A glutamate sits in the middle of a helix, its charged side chain flanked by methionine, leucine and phenylalanine. It marks the site on our target, a YheE family protein from the Terrabacteria group, and the binder facing it is an antibody Fv. The structures are models, and every statement about binding is a prediction with no measured affinity behind it.

Target: MIQHFNYKPLYANAQLPGWRLQFFYERQRYEAEYEKDGSIKWLTAPPSNEQKVKEMIHELMLFHVYE

Starting Fv: VH: QVQLQQPGTELVNPGASLKMSCKTSGYEIAAFFMHWVKQTPGQGLEWIGAILSLLGNISYSQKFKGKATLTTDTSSSTAYMQLSSLTSEDSAVYYCARSSYRGLAYWGQGTSVTVSS VL: QIVLTQSPSSLAVSVGEKVTLSCKSSQSVLVSKFDRNGLAWYQQKSGRSPKLLLHWGSSRDSGVPDRFTGSGSGTDFTLTISSVKAEDLAVYYCQQRKGLLVTFGGGTKLEIK

Folding the sequences together gives this model.
Amino acid sequence: MIQHFNYKPLYANAQLPGWRLQFFYERQRYEAEYEKDGSIKWLTAPPSNEQKVKEMIHELMLFHVYE
Amino acid sequence: QVQLQQPGTELVNPGASLKMSCKTSGYEIAAFFMHWVKQTPGQGLEWIGAILSLLGNISYSQKFKGKATLTTDTSSSTAYMQLSSLTSEDSAVYYCARSSYRGLAYWGQGTSVTVSS
Amino acid sequence: QIVLTQSPSSLAVSVGEKVTLSCKSSQSVLVSKFDRNGLAWYQQKSGRSPKLLLHWGSSRDSGVPDRFTGSGSGTDFTLTISSVKAEDLAVYYCQQRKGLLVTFGGGTKLEIK
């Protein structure tokens, strides 16, 4: 389960796309960049169950973006 | 592999309540919206609401506020919808469907509810 | 509430014909932060659950044949089947997911002559 999910704009300039993500998964900390097309670039080593974690990230971003 | 399993049929009396289940496997139930959809014979799909238990969010269609109550039991990986004060207008097939980035990608087979007199 | 109006309500065509199904939204379904339309299409065959065909307006879900294409923007969307097969007999629904509140269109029943 993802815990302490944090997202913020990657750039101060709102014309530049993307978000910086920080979260914990299975007691390990991860960082990634999330683009508006849904692509995910890992800044830390990816989790071993990468595709499952990516799906959870997508759902969290949908929830936060829809507001 | 994601699977959503629903009971096939429910026969209930008018005025009663019904709590129907959607048992899941292959993913962490709390991390995704679970949607509920009504389909009456001769009519289309009607969205009831959705629940994302990780963030404590429950959203209902205005029509179903006070009628439907959505919950999850993470320990059993089961989502529930309770319908209250049943009438013949509640006779329908009810689907659970798991959200994904792409849309409602995974569907249960539906529970056919018949409210008898 | 965003209302989706599908047309026609039903149609019958021969195998190999091209069909275009319409979905019109009462307001924009653009998800501004993603700059993408929150519109999906589902196929439902008799006695079965709906199946996701297209998402984000025009992207095909995995395993969906390329004869199914989506187009449109803003409030006007279409689903095109370039060469209908007998297995395409179904009801087709559009769905908006611009926000947390979801709606479906009324559906278009496609019959094969």

Numbering runs sequentially along each chain, without an antibody scheme. Binder residues are labelled heavy-chain or light-chain, and all others belong to the target.

The glutamate is Glu59. Heavy-chain Ser99 hydrogen bonds to it, as does the backbone of heavy-chain Phe33, while CDR-H2 lies against the neighbouring Leu60 and Phe63. The light chain covers Tyr66 and reaches the strand residues Trp19 and Tyr34. This design is the initial baseline, and a mutant replaces the baseline only by outranking it.

The first mutant changes heavy-chain Ser99 to Gly and light-chain Leu100 to Trp, and it ranks worse. Glycine has no hydroxyl, so the hydrogen bond to Glu59 disappears. The tryptophan meets the same Phe63 and Tyr66 as the leucine did, while light-chain Arg97 loses its packing and a hydrogen bond with Tyr66. Either the missing hydroxyl or the added bulk could be responsible.

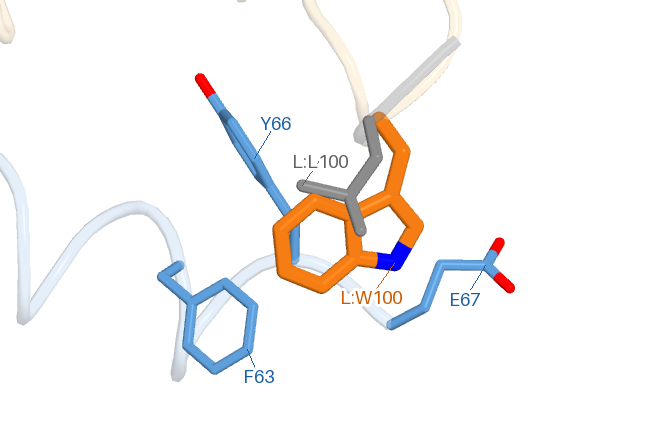
Light-chain Leu100 to Trp beside Phe63, Tyr66 and Glu67, with the old side chain in gray, the new one in orange and target residues in blue. Dashes in these pictures mark polar contacts in a single prediction; the discussion ignores those that don't recur across predictions.

Heavy-chain Leu52 to Phe with heavy-chain Ser53 to Pro is predicted to be advantageous. The leucine reached only Phe63, whereas the ring also lies against Glu59 and Leu60, plausibly covering the helix more fully. Neither serine nor proline makes a lasting target contact, so any effect of the proline may come through loop shape. Both mutations enter the baseline.

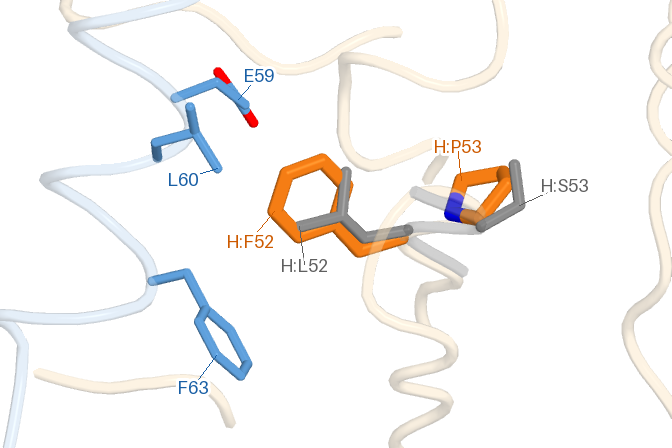
Heavy-chain Leu52 to Phe and Ser53 to Pro, with Glu59, Leu60 and Phe63.

Changing heavy-chain Phe52 to Asn and light-chain Lys33 to Phe gives a mutant that ranks far worse. The small, polar asparagine gives up the ring's packing on Glu59, Leu60 and Phe63. The new light-chain phenylalanine adds Tyr7 and Met61 to the lysine's Trp19 and Val65, but this apparently cannot make up for uncovering the helix.

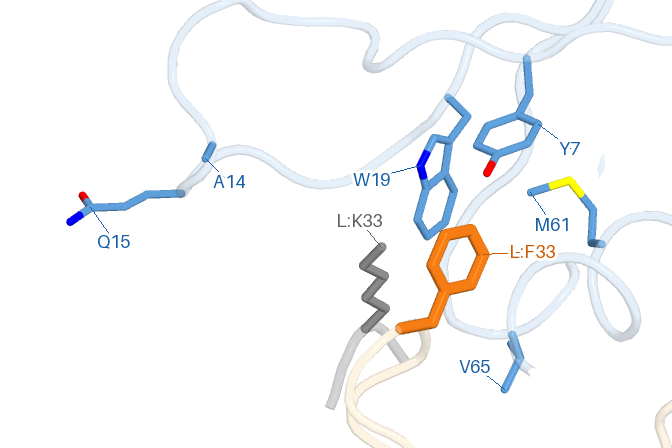
Light-chain Lys33 to Phe among Tyr7, Trp19, Met61 and Val65.

Heavy-chain Phe32 to Asn, paired with light-chain Val31 to Gln, ranks worse. In CDR-H1, the phenylalanine spanned Glu55, Met56 and Glu59, and asparagine keeps only Glu59. The glutamine stays on Tyr66 and gains a hydrogen bond to the Glu67 backbone. Heavy-chain Phe52 also slips off Phe63, so lost helix packing may outweigh the new polar contact.

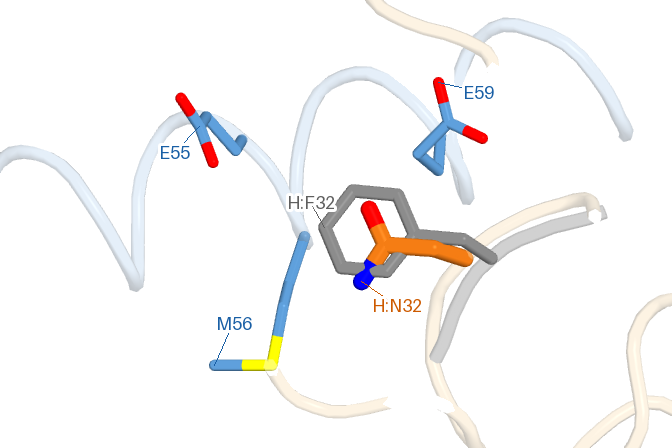
Heavy-chain Phe32 to Asn, shown with Glu55, Met56 and Glu59.

The prediction for heavy-chain Ser99 to Leu with light-chain Phe34 to Met is severely damaging. Leucine touches Leu62 but cannot hydrogen bond to Glu59, and a carboxylate stripped of a partner inside an interface is usually costly. The methionine, in CDR-L1, keeps Trp19 and Val65 while trading Tyr34 and Tyr66 for Lys36. Suspicion falls on the lost serine, though the pair does not isolate it.

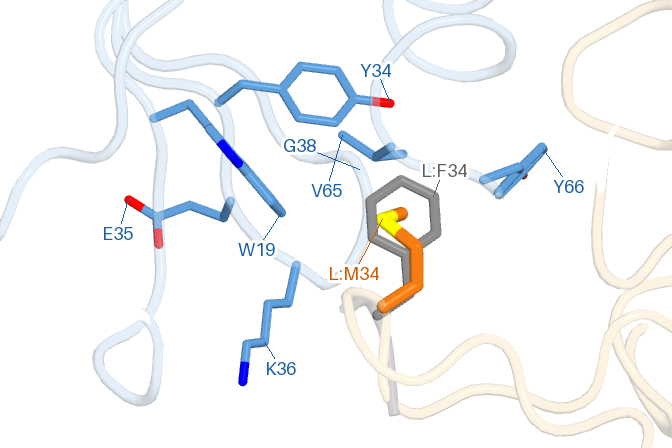
Light-chain Phe34 to Met near Trp19, Tyr34, Lys36, Val65 and Tyr66.

Heavy-chain Leu55 to Lys, light-chain Phe34 to Trp and light-chain Gly99 to Arg are together predicted to be tolerated, ranking about level with the baseline. Lysine keeps Phe63 but loses Leu60. Tryptophan exchanges Trp19 and Tyr66 for Met61 and Leu62, and the arginine only grazes the end of the target chain. Gains and losses may cancel, and the baseline stays.

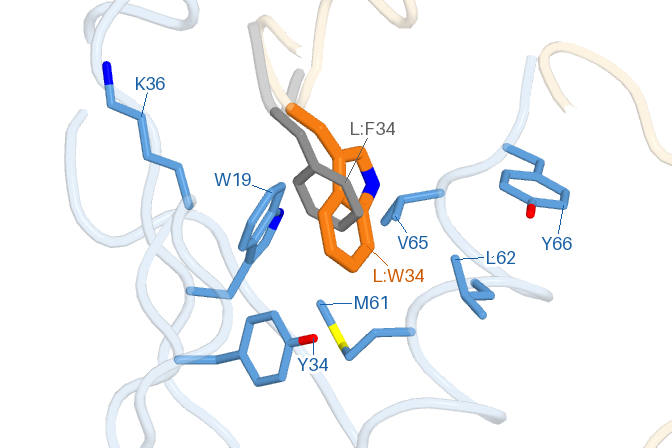
Light-chain Phe34 to Trp, with Trp19, Tyr34, Met61, Leu62, Val65 and Tyr66.

When heavy-chain Phe32 to Asn is combined with light-chain Phe34 to Asp, the mutant ranks far worse. No reliable model of the complex emerges, so there are no new contacts to read. Each chain has lost a ring that packed on the target, and aspartate's charge would be expected to suit the surface around Trp19 and Val65 poorly.

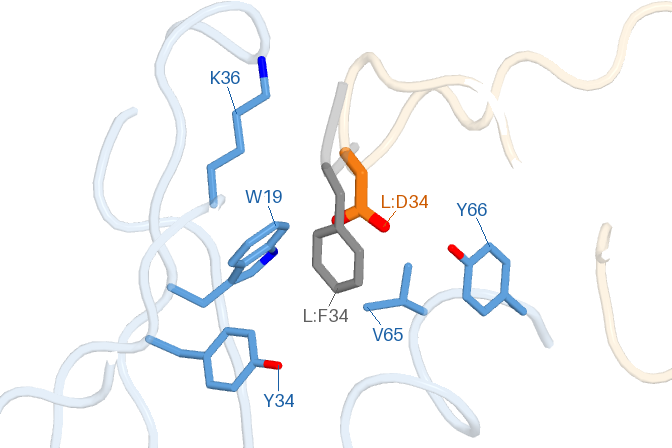
Light-chain Phe34 to Asp, with Trp19, Tyr34, Lys36, Val65 and Tyr66.

Heavy-chain Glu28 to Trp, heavy-chain Arg98 to Tyr and light-chain Asp35 to Tyr are jointly predicted to be very damaging. The original residues lay by Met1, Glu55 and Lys36, respectively. Replacing these charges with large rings could disturb the loops or remove favorable electrostatics, but the binder's placement is too uncertain for contacts to explain the result.

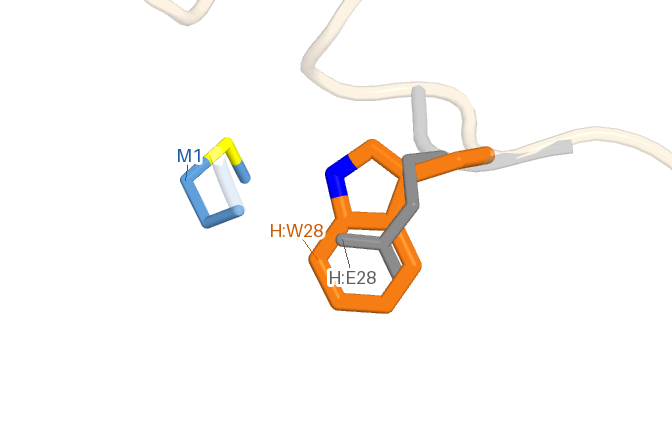
Heavy-chain Glu28 to Trp, shown with Met1.

A mutant carrying light-chain Phe34 to Trp and light-chain Lys98 to Trp ranks worse. The tryptophan at light-chain position 34 again picks up Met61 while leaving Trp19 and Tyr66, and light-chain Lys33 loses Trp19 too. The other tryptophan, like the lysine it replaces, hardly reaches Tyr66. The extra bulk seems to buy little useful packing.

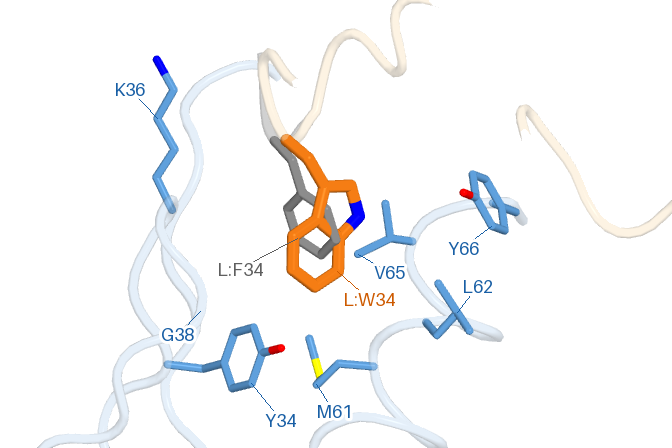
Light-chain Phe34 to Trp beside Tyr34, Met61, Val65 and Tyr66.

Heavy-chain Phe32 to Leu with light-chain Phe34 to Asn ranks far below the baseline. Leucine holds Glu55 and Glu59 but misses Met56. Asparagine touches only Lys36, abandoning Trp19, Tyr34, Val65 and Tyr66. Alongside the aspartate mutant, this suggests that short polar side chains suit this patch badly, although both mutants also alter heavy-chain Phe32.

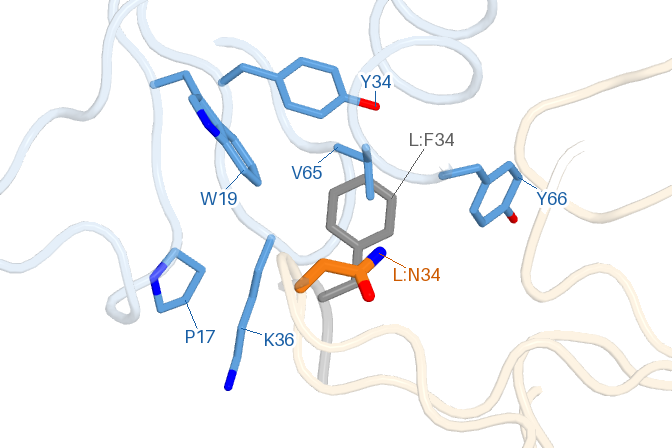
Light-chain Phe34 to Asn, with Trp19, Tyr34, Lys36, Val65 and Tyr66.

Mutating heavy-chain Glu28 to Leu and heavy-chain Phe32 to Met is predicted to be damaging. The leucine rests on Met1 just as the glutamate did. Methionine keeps Glu55 and Glu59 but loses Met56, and a salt bridge gained between heavy-chain Arg98 and Glu55 does not rescue the mutant. A flexible chain may cover this stretch less well than a flat ring.

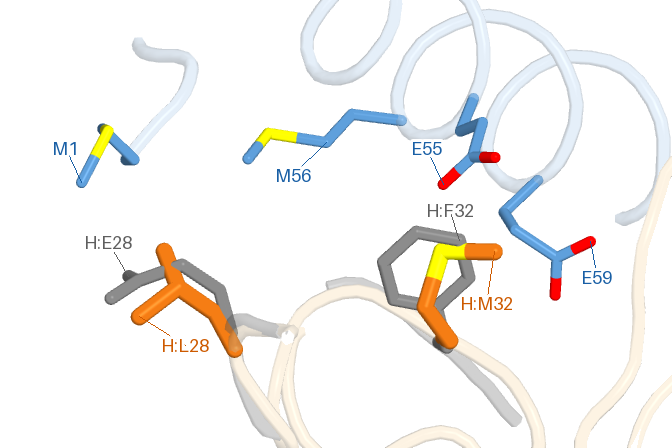
Heavy-chain Phe32 to Met and Glu28 to Leu, with Met1, Glu55, Met56 and Glu59.

With heavy-chain Leu54 to Ile, heavy-chain Tyr101 to Phe and light-chain Phe34 to Met, the design ranks better. Isoleucine keeps the contact with Met1. In CDR-H3, phenylalanine gives up the tyrosine's hydrogen bond to the Asp37 backbone but packs on Asp37, Gly38 and His58. Methionine retains Trp19, Tyr34 and Val65 and trades Tyr66 for Lys36. All these mutations join the baseline, with no clear way to divide the credit. Methionine's presence here also strengthens the case against heavy-chain Ser99 to Leu, its earlier companion.

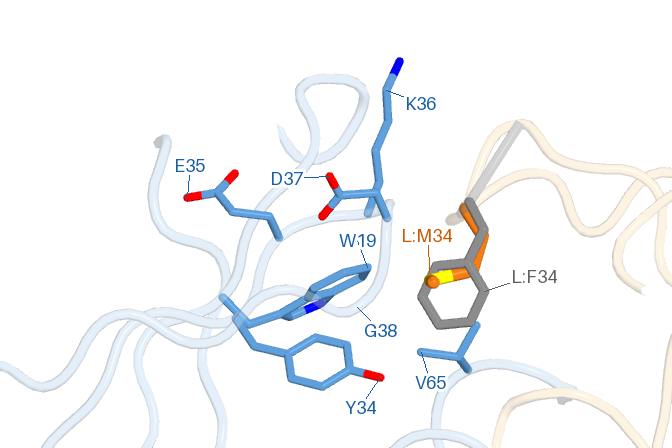
Light-chain Phe34 to Met among Trp19, Tyr34, Lys36 and Val65.

Heavy-chain Phe52 to Met, with the reversion of heavy-chain Phe101 to Tyr, ranks worse. The tyrosine recovers its hydrogen bond to the Asp37 backbone, but methionine keeps only Glu59 and lets go of Leu60 and Phe63. That loss fits the idea that heavy-chain position 52 benefits from a ring, though the tyrosine may share the blame.

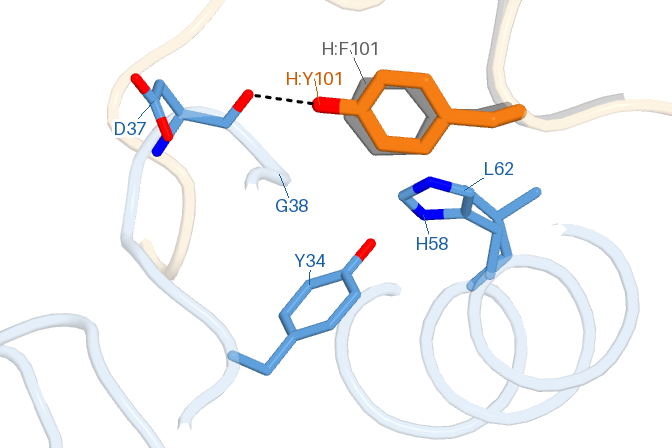
Heavy-chain Phe101 to Tyr near Asp37, Gly38 and His58.

The pairing of heavy-chain Phe32 to Met and light-chain Lys33 to Arg is predicted to be damaging. Methionine this time reaches Glu55, Met56 and Glu59, just as the ring did, and arginine keeps the lysine's Trp19 and Val65. Heavy-chain Arg98 even gains its salt bridge to Glu55. The contacts do not explain this drop.

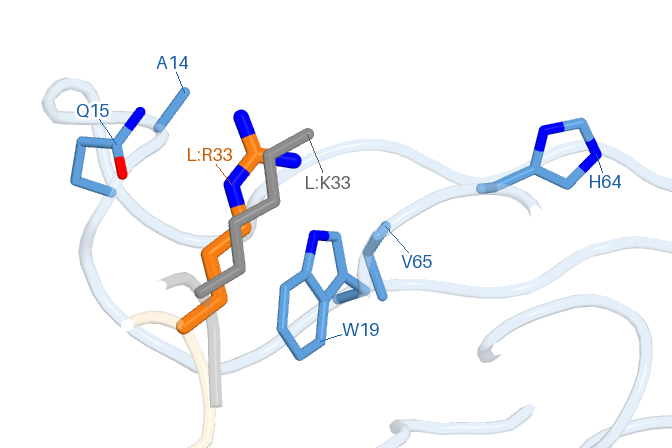
Light-chain Lys33 to Arg beside Trp19 and Val65.

Heavy-chain Leu55 to Phe plus heavy-chain Ser99 to Ala ranks worse. The ring adds His64 to the leucine's Leu60 and Phe63, but alanine cannot hydrogen bond to Glu59. Glycine, leucine and alanine all remove that bond, and each appears in a lower-ranking mutant. This points to the hydroxyl, even though none is tested alone.

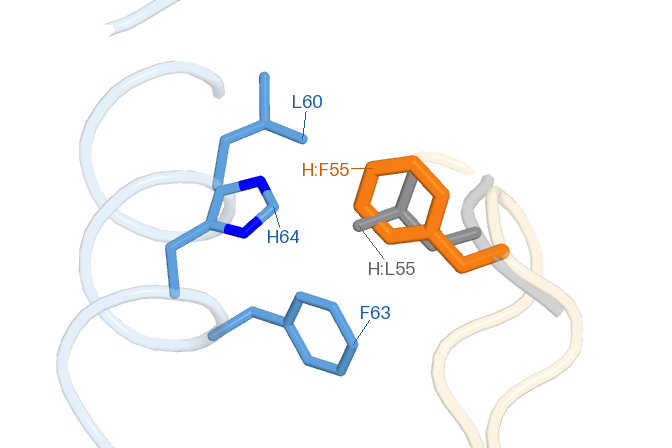
Heavy-chain Leu55 to Phe with Leu60, Phe63 and His64.

Changing heavy-chain Phe33 to Arg and heavy-chain Ile54 to Tyr is predicted to be damaging. Arginine preserves the backbone hydrogen bond to Glu59 but forms no salt bridge with it, and the packing on Phe63 is gone. Tyrosine extends beyond Met1 to Ile2 and Leu60 and hydrogen bonds to the Ile2 backbone. Those gains may be worth less than the lost contact between aromatic rings.

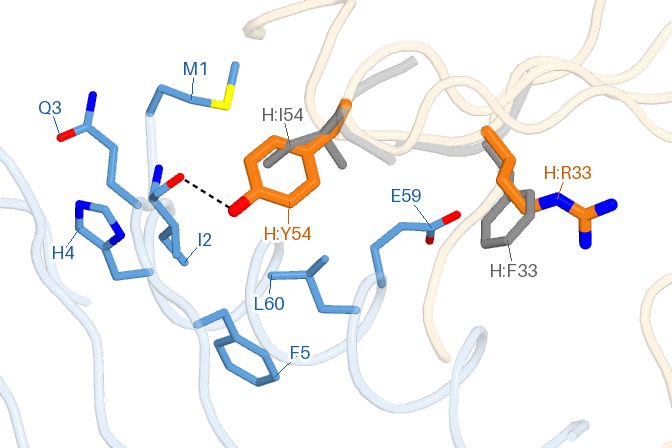
Heavy-chain Ile54 to Tyr and Phe33 to Arg, with Met1, Ile2, Glu59 and Leu60.

Heavy-chain Asn57 to Asp together with light-chain Arg36 to Leu ranks better. Aspartate sits against Phe63 as asparagine did, while leucine drops the arginine's hydrogen bond to the Asp37 backbone and makes little contact itself. Elsewhere, light-chain Asp35 loses a salt bridge to Lys36, but Tyr66 gains packing from heavy-chain Phe101 and a backbone-to-backbone hydrogen bond with light-chain Gly99. The benefit may therefore be indirect, through a closer fit around Tyr66. The baseline takes on both mutations.

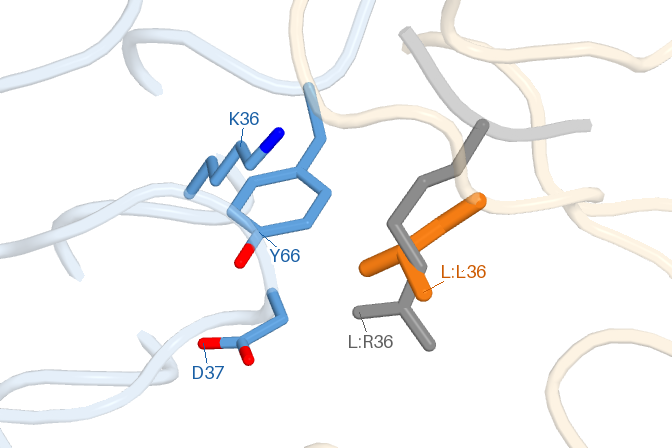
Light-chain Arg36 to Leu near Lys36, Asp37 and Tyr66.

A mutant with heavy-chain Ile54 to Asn and heavy-chain Phe101 to Gln ranks far worse. Asparagine still touches Met1. Glutamine hydrogen bonds to His58 and Tyr66 and keeps packing on His58, but the ring's packing on Tyr66 is lost. Polar groups must shed water to bind, so the new bonds may not repay the hydrophobic surface given up at these positions.

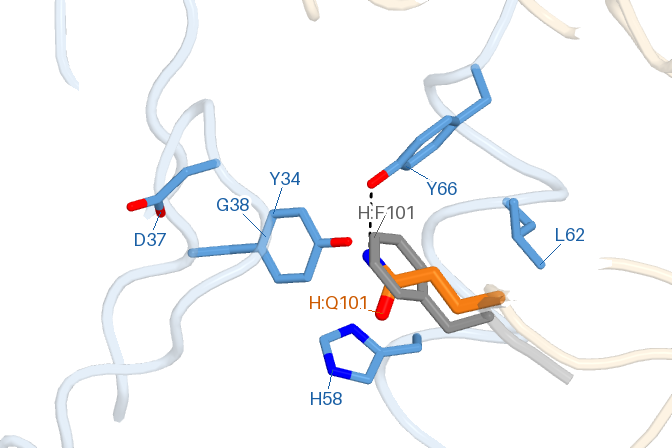
Heavy-chain Phe101 to Gln, with His58, Leu62 and Tyr66.

The best design overall is thus the standing baseline, which ranks far better than the start and has a confidently modelled interface. It carries heavy-chain Phe52, Pro53, Ile54, Asp57 and Phe101, along with light-chain Met34 and Leu36.

Final Fv: VH: QVQLQQPGTELVNPGASLKMSCKTSGYEIAAFFMHWVKQTPGQGLEWIGAIFPILGDISYSQKFKGKATLTTDTSSSTAYMQLSSLTSEDSAVYYCARSSFRGLAYWGQGTSVTVSS VL: QIVLTQSPSSLAVSVGEKVTLSCKSSQSVLVSKMDLNGLAWYQQKSGRSPKLLLHWGSSRDSGVPDRFTGSGSGTDFTLTISSVKAEDLAVYYCQQRKGLLVTFGGGTKLEIK

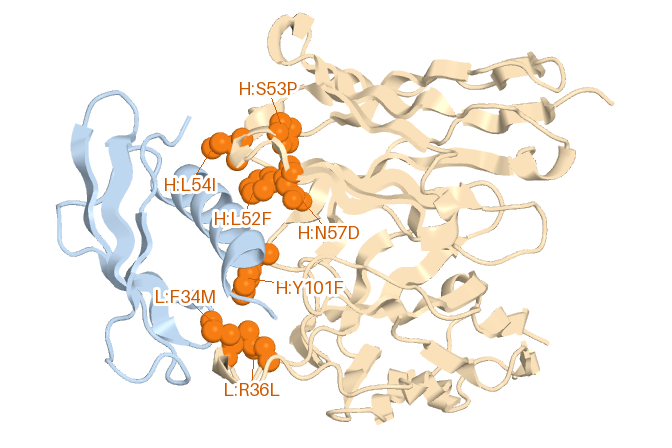
The whole final complex, with the target in pale blue, the binder in pale orange and side chains that differ from the start as orange spheres.

For this target, the predictions favor a small hydrogen-bonding partner for Glu59, supplied by heavy-chain Ser99, surrounded by aromatic packing along the helix. Heavy-chain Phe32 covers Glu55 and Met56, heavy-chain Phe33 and Phe52 meet Phe63, and heavy-chain Phe101 lies against His58 and Tyr66. Toward the edges they favor medium-sized nonpolar side chains, with heavy-chain Ile54 on Met1 and light-chain Met34 on Trp19 and Tyr34. The favored fit also leaves Tyr66 free to pair its backbone with that of light-chain Gly99.

Because the mutations come in groups, these preferences remain inferences. The predictions argue against removing the serine hydroxyl, replacing the helix-facing rings with polar or flexible side chains, and putting a short polar residue at light-chain position 34. Extra bulk or a new hydrogen bond is not by itself predicted to help, especially when it comes at the cost of packing on the helix.